Antibody mutants against an Idiomarina four helix bundle protein

A tryptophan near the N-terminus stands out among the many charged side chains of this helical site on the target, a four helix bundle protein from Idiomarina. The binder is an antibody Fv. All structures and binding effects here, however plausible, are computed rather than measured.

Target sequence: MNYEKLWVWQQSTDLAIEIMELFKRFNHQPFYNQVSRCAISIPSNIAEGVTRDSQKDKRRMLIYAIGSAAELQTQIMLAQKMQWLSEKQAKDLLHRSKRIYVGLNRLKKRME

Starting design: VH: QVQLVQSGAEVKKPGSSVKVSCKASGYTFINHPINWVRQAPGQGLEYLGIINPKYDYTNYNEKFKGRVTITADKSTSTAYMELSSLRSEDTAVYYCARDVKELVFSDDKSDVWGQGTMVTVSS VL: DVVMTQSPLSLPVTLGQPASISCRSSQSSDDPDYFIDIYWFQQRPGQSPRRLIYQVSNRDSGVPDRFSGSGSGTDFTLKISRVEAEDVGVYYCMQQVEHSKTFGQGTKLEIK

Predicted starting complex, target first:
Amino acid sequence: MNYEKLWVWQQSTDLAIEIMELFKRFNHQPFYNQVSRCAISIPSNIAEGVTRDSQKDKRRMLIYAIGSAAELQTQIMLAQKMQWLSEKQAKDLLHRSKRIYVGLNRLKKRME
Amino acid sequence: QVQLVQSGAEVKKPGSSVKVSCKASGYTFINHPINWVRQAPGQGLEYLGIINPKYDYTNYNEKFKGRVTITADKSTSTAYMELSSLRSEDTAVYYCARDVKELVFSDDKSDVWGQGTMVTVSS
Amino acid sequence: DVVMTQSPLSLPVTLGQPASISCRSSQSSDDPDYFIDIYWFQQRPGQSPRRLIYQVSNRDSGVPDRFSGSGSGTDFTLKISRVEAEDVGVYYCMQQVEHSKTFGQGTKLEIK
Repeated sequence: MNYEKLWVWQQSTDLAIEIMELFKRFNHQPFYNQVSRCAISIPSNIAEGVTRDSQKDKRRMLIYAIGSAAELQTQIMLAQKMQWLSEKQAKDLLHRSKRIYVGLNRLKKRME
Repeated sequence: QVQLVQSGAEVKKPGSSVKVSCKASGYTFINHPINWVRQAPGQGLEYLGIINPKYDYTNYNEKFKGRVTITADKSTSTAYMELSSLRSEDTAVYYCARDVKELVFSDDKSDVWGQGTMVTVSS
Repeated sequence: DVVMTQSPLSLPVTLGQPASISCRSSQSSDDPDYFIDIYWFQQRPGQSPRRLIYQVSNRDSGVPDRFSGSGSGTDFTLKISRVEAEDVGVYYCMQQVEHSKTFGQGTKLEIK
């Protein structure tokens, strides 16, 4: 139960909270539901992976988290193209999601 | 407005320990990690480590693992850096600096450094 | 361990002329295992360091637009388009990967 000490869990948790706060007054409910669910799934899959018994199962859950990070990047780019985010907001969110994505890949490789 | 105020200069003997404090004000302490950096006289900047008070997380420069301990007291908004087994080459100015993490939709992205604490190690 | 190599270490410049400081990382930003951020700091004589550039190319608030950062891979550059008297000091690059941070040796900028 040490996932709260993992850098990627901390960073993805902070990002999920900020995504939900950013869009909580947003009028496009389908986008809000999708981006919120995606953002939440990253730290959720990290936490679930840490509780697995085998390194193979831990690695599999990290693969799911990586997929959600890539999906979130796409959703941020969509929001940017729709001008729902400023250039600065989109740049900041994409930077953070990419940092998490790379960190997850590093953690996954340690499960090999 | 946003401030990091460090404890005063110290003179220490080799083999002893020093603990430098860094009191934060003007912002929500747990929202920003605190970095520790030192600078020996006439030398460049050297990174020591970081504390994230939100998660009670620390990370240290490998060069200093085993000798450096970074802590925080959330109730006083104060970070601490303790360096043990002091040697003459540990003579330096020690800085705390607020990490500029993207919390995010805040305008509070200011780079903030403490004033520095001179630690002199001599016999 | 990561090594950051600055060049030049000493940079005398005529007032009003451009200046350029290079920083080379032993770790490439093209390596898929590493998300690398580069920061630039200025330290005026007798003062605490001050951040100028974050995440390779973004200027901090209050930093004049004559300062710019660029680079990728292993090579990063801080440029000053027209050096002013208040630019005297030592400039440091810093690499960040997750929580790991490494400073370059510093470049002392002086007015001739």

Numbering is sequential along each chain, with no antibody scheme. Binder residues carry VH or VL, and unprefixed residues belong to the target. At the start, CDR-H2 lies along the stretch from K5 to D14, CDR-H3 reaches E18, L22 and R96, and the VL loops cover W7 and the helix from K91 to K109.

The first mutant is VL Y34V/H99D. The tyrosine, in CDR-L1, rests on R106, and the histidine, in CDR-L3, on W7. The prediction is that this mutant will gain affinity, and both mutations are carried forward. The aspartate stays against W7, while the valine only grazes V102. These contacts do not explain the gain, and neither mutation can be credited alone.

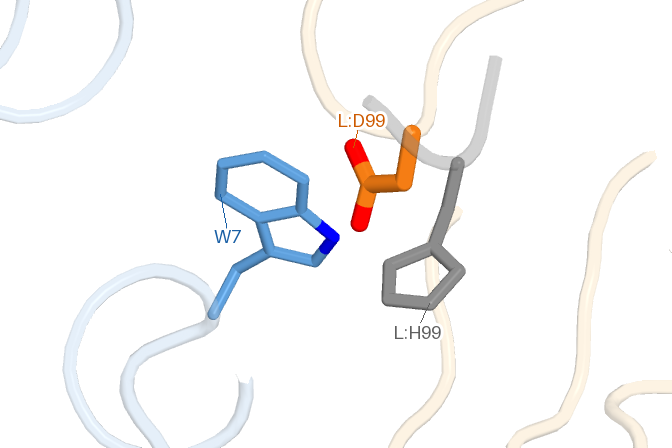
VL H99D beside W7, with the old side chain gray, the new one orange and target residues blue. In every panel, a dashed line is a polar contact in that particular model; a bond that most other predictions lack is treated as absent in the text.

VH Y57N/VL E98L changes a CDR-H2 tyrosine lying against W7 and Q10, and a CDR-L3 glutamate that touches W7 and G103 and forms a salt bridge with R106. In the model, this mutant seems to bind far less strongly than the best design so far. The asparagine hydrogen-bonds to Q10. The leucine keeps the glutamate's neighbors and adds a backbone hydrogen bond to R99, but cannot pair with the charge of R106. VL D37 also loses its salt bridge to R99, so weaker charge pairing is a plausible cause.

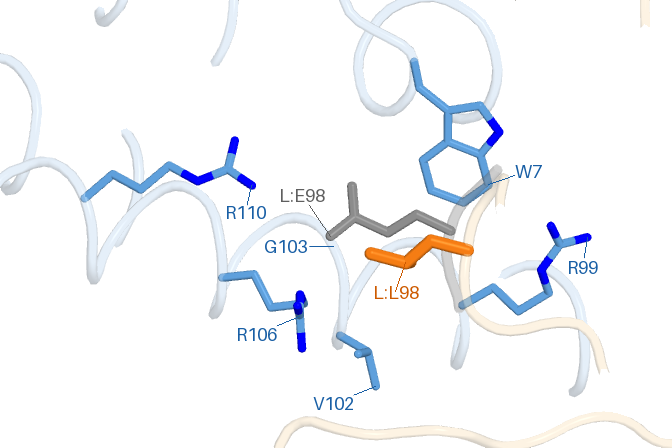
VL E98L among W7, R99, G103 and R106.

VL V34A shortens the valine that grazes V102. Predicted effect on target binding: unfavorable. The alanine is just as marginal a contact, but the bridge from VL D37 to R99 disappears. Valine may help hold CDR-L1 in shape, and it stays.

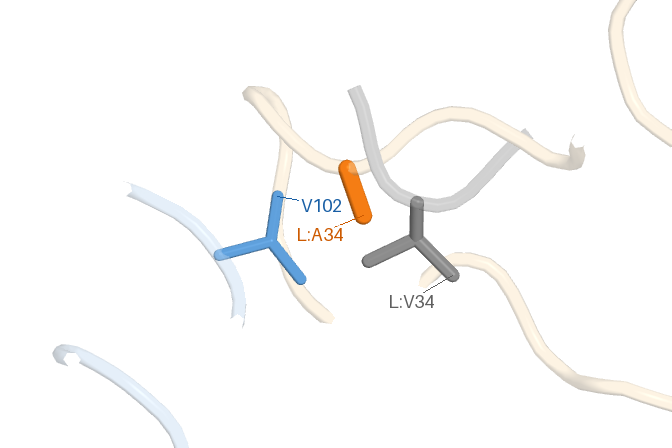
VL V34A near V102.

VH F105L/VL D99A replaces a CDR-H3 phenylalanine lying across E18, E21 and L22, along with the aspartate against W7. Binding-wise, the mutant is predicted to be improved, and it becomes the best design so far. The leucine keeps E21 and L22, and the alanine hardly reaches W7. Leucine may fit the helix more easily, or alanine may avoid the cost of stripping water from a charge beside the indole ring; the pair does not separate these effects.

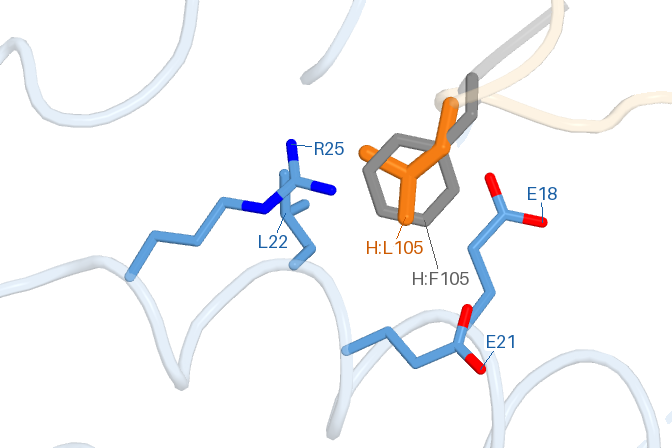
VH F105L with E18, E21, L22 and R25.

VL F35Y adds a hydroxyl to the CDR-L1 ring nestled among H95, K98, R99 and V102. Placed in the best design so far, it seems unfavorable to predicted binding. The tyrosine keeps those neighbors and even hydrogen-bonds to H95, so the contacts leave the loss unexplained. Partly burying the hydroxyl may cost more than the bond returns.

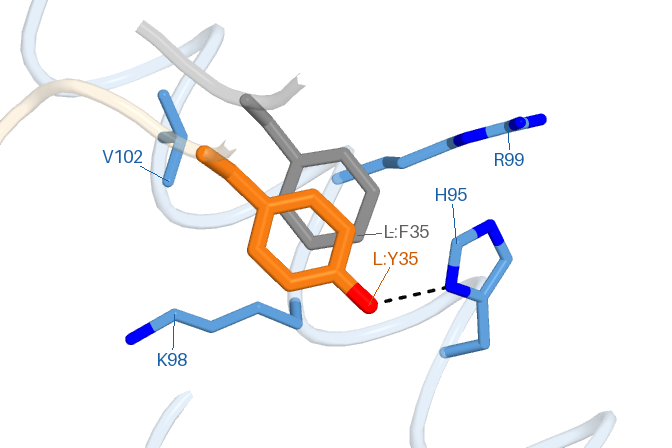
VL F35Y among H95, K98, R99 and V102.

VH L105N/VL D33N alters the leucine on E21 and L22, and a CDR-L1 aspartate that touches R106 and pairs with K109. Set against the best design so far, its computed binding is about the same, and it is not kept. VH N105 makes only glancing contact, and VL N33 lies against N105 and R106 without the K109 bridge. New salt bridges from VH E102 to R96 and R99 may compensate.

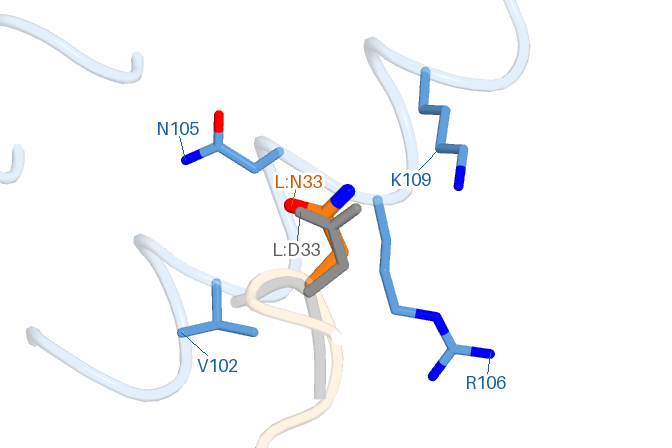
VL D33N with V102, N105, R106 and K109.

VL E98Q/A99D neutralizes the glutamate that touches W7 and pairs with R106, and puts an acid in place of the alanine skimming W7. This mutant is expected to lose affinity. Both new side chains touch W7, and the glutamine makes a hydrogen bond to R106 and a backbone one to R99. Losing the salt bridge may matter, though VH Y55 and VH D56 also give up their backbone bonds to K5.

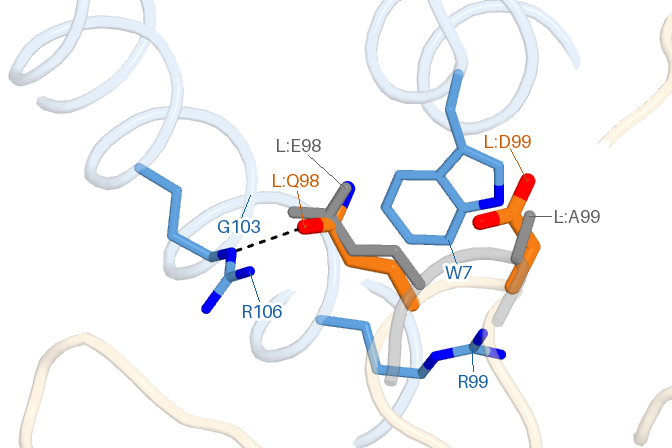
VL E98Q/A99D with W7, R99, G103 and R106.

VH V104Y/K109D falls within CDR-H3. The valine makes a backbone hydrogen bond to E18 and tucks against L22, Q89 and L93; the lysine pairs with D92 but sits near the like charge of K88. As modelled, the mutant seems to bind about as strongly as the best design so far, which stands. The tyrosine keeps only L22, and the aspartate just brushes K88. Relief of repulsion may offset the lost contacts.

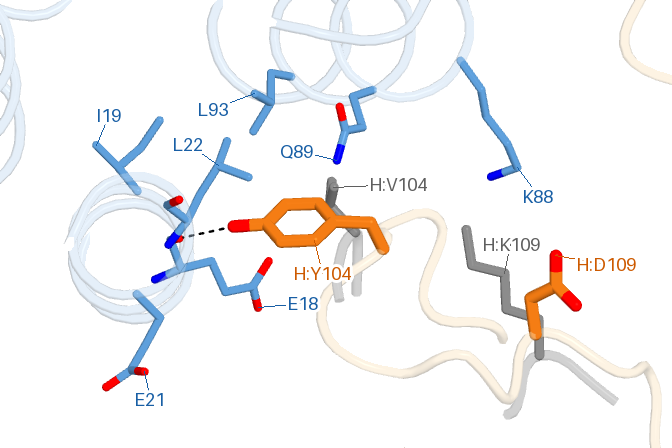
VH V104Y/K109D with E18, L22, K88, Q89 and L93.

VH Y57L swaps the tyrosine against W7 and Q10 for an aliphatic side chain. Computed effect on target binding: unfavorable. The leucine lies against E4, K5 and Q10, and VH Y55 loses its backbone bond to K5. A purely nonpolar group may be a poor match for these polar neighbors.

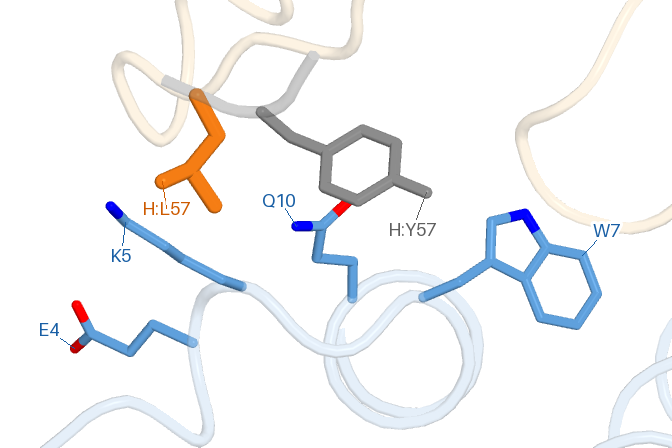
VH Y57L with E4, K5, W7 and Q10.

VH Y57T replaces the same ring on W7 and Q10 with a small polar residue. In binding terms, the mutant is predicted to be essentially unchanged, and tyrosine stays. The threonine touches K5 and hydrogen-bonds to Q10, which suggests that a polar contact can stand in for the ring.

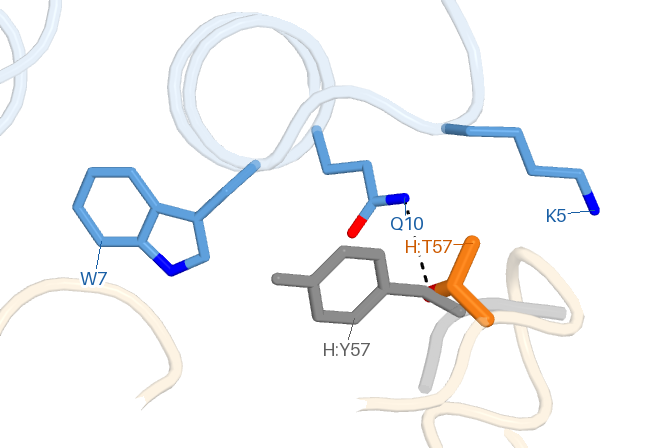
VH Y57T with K5, W7 and Q10.

VH K101G/E102T removes neighboring charges in CDR-H3. The lysine pairs with D14, while the glutamate rests on R96, makes a backbone bond to it and lies near the acidic D92. In the best design so far, these mutations seem inconsequential for modelled binding and are not kept. The glycine has no stable contact, while the threonine keeps the R96 bond and touches D14. Losing an attraction and a repulsion together may roughly cancel.

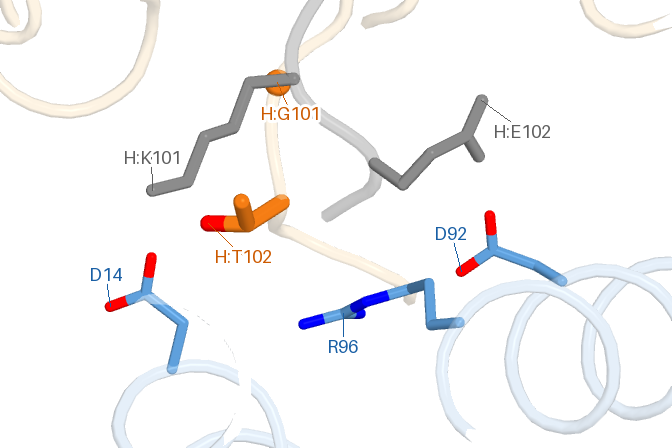
VH K101G/E102T with D14, D92 and R96.

VH L103S changes a CDR-H3 leucine that scarcely reaches E18. Compared with the best design so far, its predicted binding is superior, and the mutation is carried forward. The serine hydrogen-bonds to E18, and a hydroxyl probably suits that carboxylate better than a hydrocarbon does. The loop's other contacts shift too: VH E102 pairs with R99 and escapes D92, and VH L105 reaches E18, although VH K101 loses its bridge to D14.

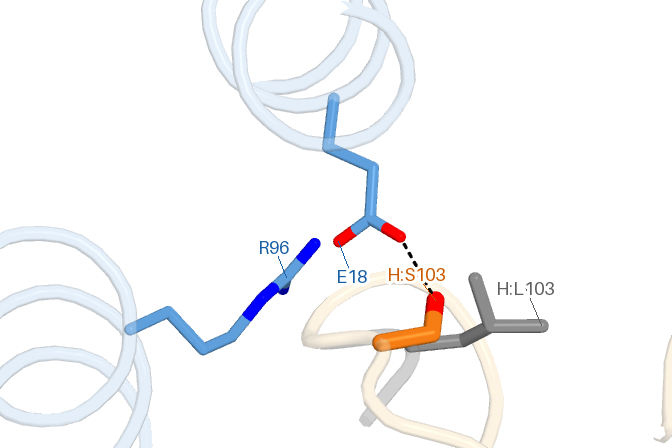
VH L103S with E18 and R96.

VH Y57I/L105N replaces the tyrosine, now on Q10, and the leucine spanning E18, E21 and L22. The model indicates that this mutant will lose affinity. The isoleucine touches K5, the asparagine hydrogen-bonds to Q89, and the CDR-H2 backbone bonds to K5 vanish. The resemblance to VH Y57L points toward the isoleucine, but lost packing on L22 could contribute.

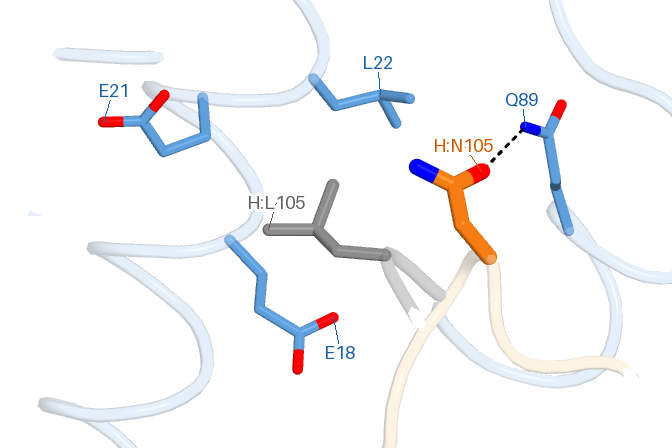
VH L105N with E18, E21, L22 and Q89.

VL D37W puts an indole in place of the CDR-L1 aspartate that hydrogen-bonds to H95 and pairs with R99. By prediction, the mutant seems to bind far more weakly than the best design so far. The tryptophan lies against both residues but makes neither polar bond. VL F35 loses H95 and CDR-H2 loses its backbone bonds to K5, so the added bulk probably disturbs the wider fit as well.

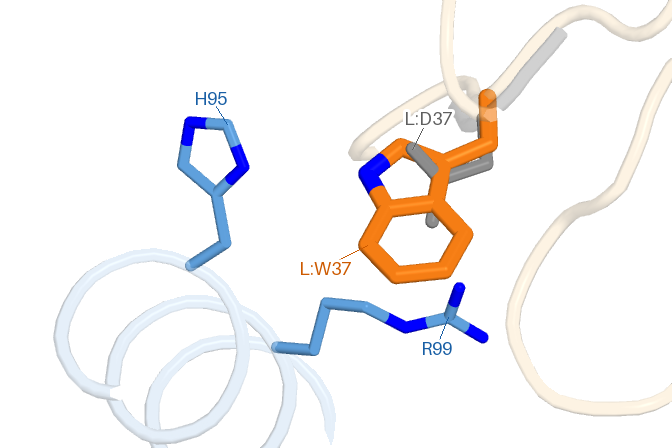
VL D37W with H95 and R99.

VH L105D/VL E98H changes the leucine on E18, E21 and L22, and the glutamate resting on W7 and R106. Expected effect on target binding: strongly unfavorable. The aspartate pairs with R25 and hydrogen-bonds to Q89, while the histidine touches W7 and V102 and hydrogen-bonds to R106. These bonds apparently fail to repay the loss of nonpolar contact at L22 and of negative charge near R106, though each mutation's share is unknown.

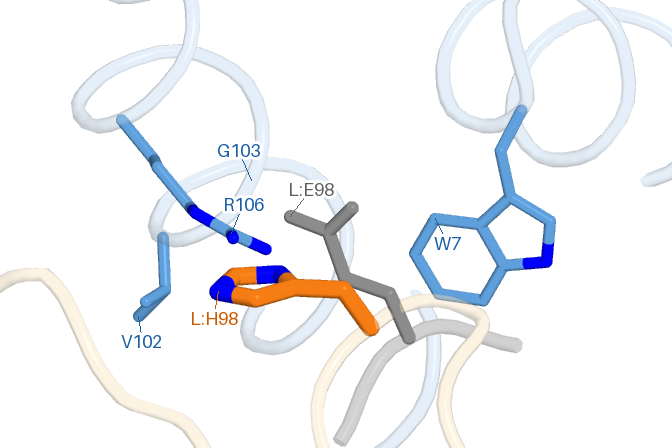
VL E98H with W7, V102, G103 and R106.

VH E102T, now alone, replaces the glutamate that pairs with R99 and meets R96 through packing and a backbone bond. Binding-wise, the mutant is computed to be about unchanged, and glutamate stays. The threonine hydrogen-bonds to D92 instead, plausibly an even trade where acidic and basic residues sit close together.

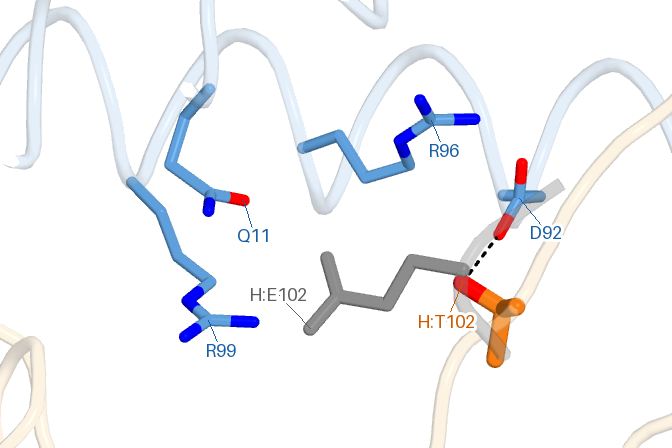
VH E102T with Q11, D92, R96 and R99.

The best design overall carries VH L103S/F105L and VL Y34V/H99A. It is predicted to bind far better than the start, and its interface is modelled with confidence.

Final design: VH: QVQLVQSGAEVKKPGSSVKVSCKASGYTFINHPINWVRQAPGQGLEYLGIINPKYDYTNYNEKFKGRVTITADKSTSTAYMELSSLRSEDTAVYYCARDVKESVLSDDKSDVWGQGTMVTVSS VL: DVVMTQSPLSLPVTLGQPASISCRSSQSSDDPDVFIDIYWFQQRPGQSPRRLIYQVSNRDSGVPDRFSGSGSGTDFTLKISRVEAEDVGVYYCMQQVEASKTFGQGTKLEIK

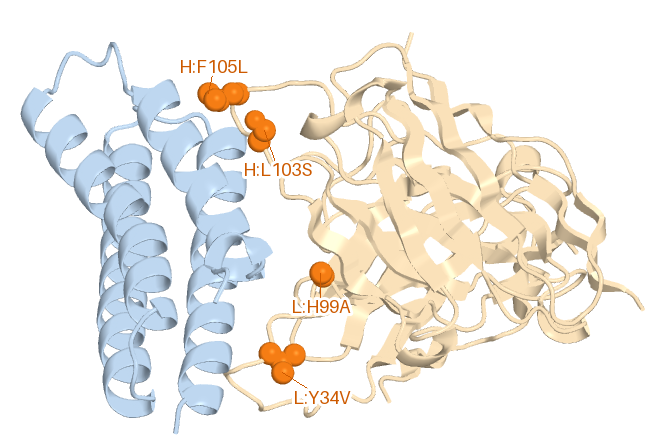
The whole final complex, with the target pale blue, the binder pale orange and side chains that differ from the start as orange spheres.

Against the basic helix from H95 to K109, the predictions favor a small acid at VL 37 for H95 and R99, and phenylalanine at VL 35. They also favor glutamate at VL 98 beside W7 and R106, although its replacements all come paired with other mutations. Valine is preferred to alanine at VL 34, and alanine suffices at VL 99.

Around E18 and L22, they favor a small hydrogen-bond donor at VH 103 and, less certainly, leucine at VH 105. Near K5 and Q10, tyrosine or threonine suits VH 57, with VH K54 and VH Y55 engaging D14. VH 101, 102, 104 and 109 appear tolerant of the mutations tried. The predictions argue against bulk in place of the acid at VL 37, a hydroxyl on the VL 35 ring, loss of charge at VL 98, and aliphatic residues at VH 57 that loosen the backbone bonds to K5.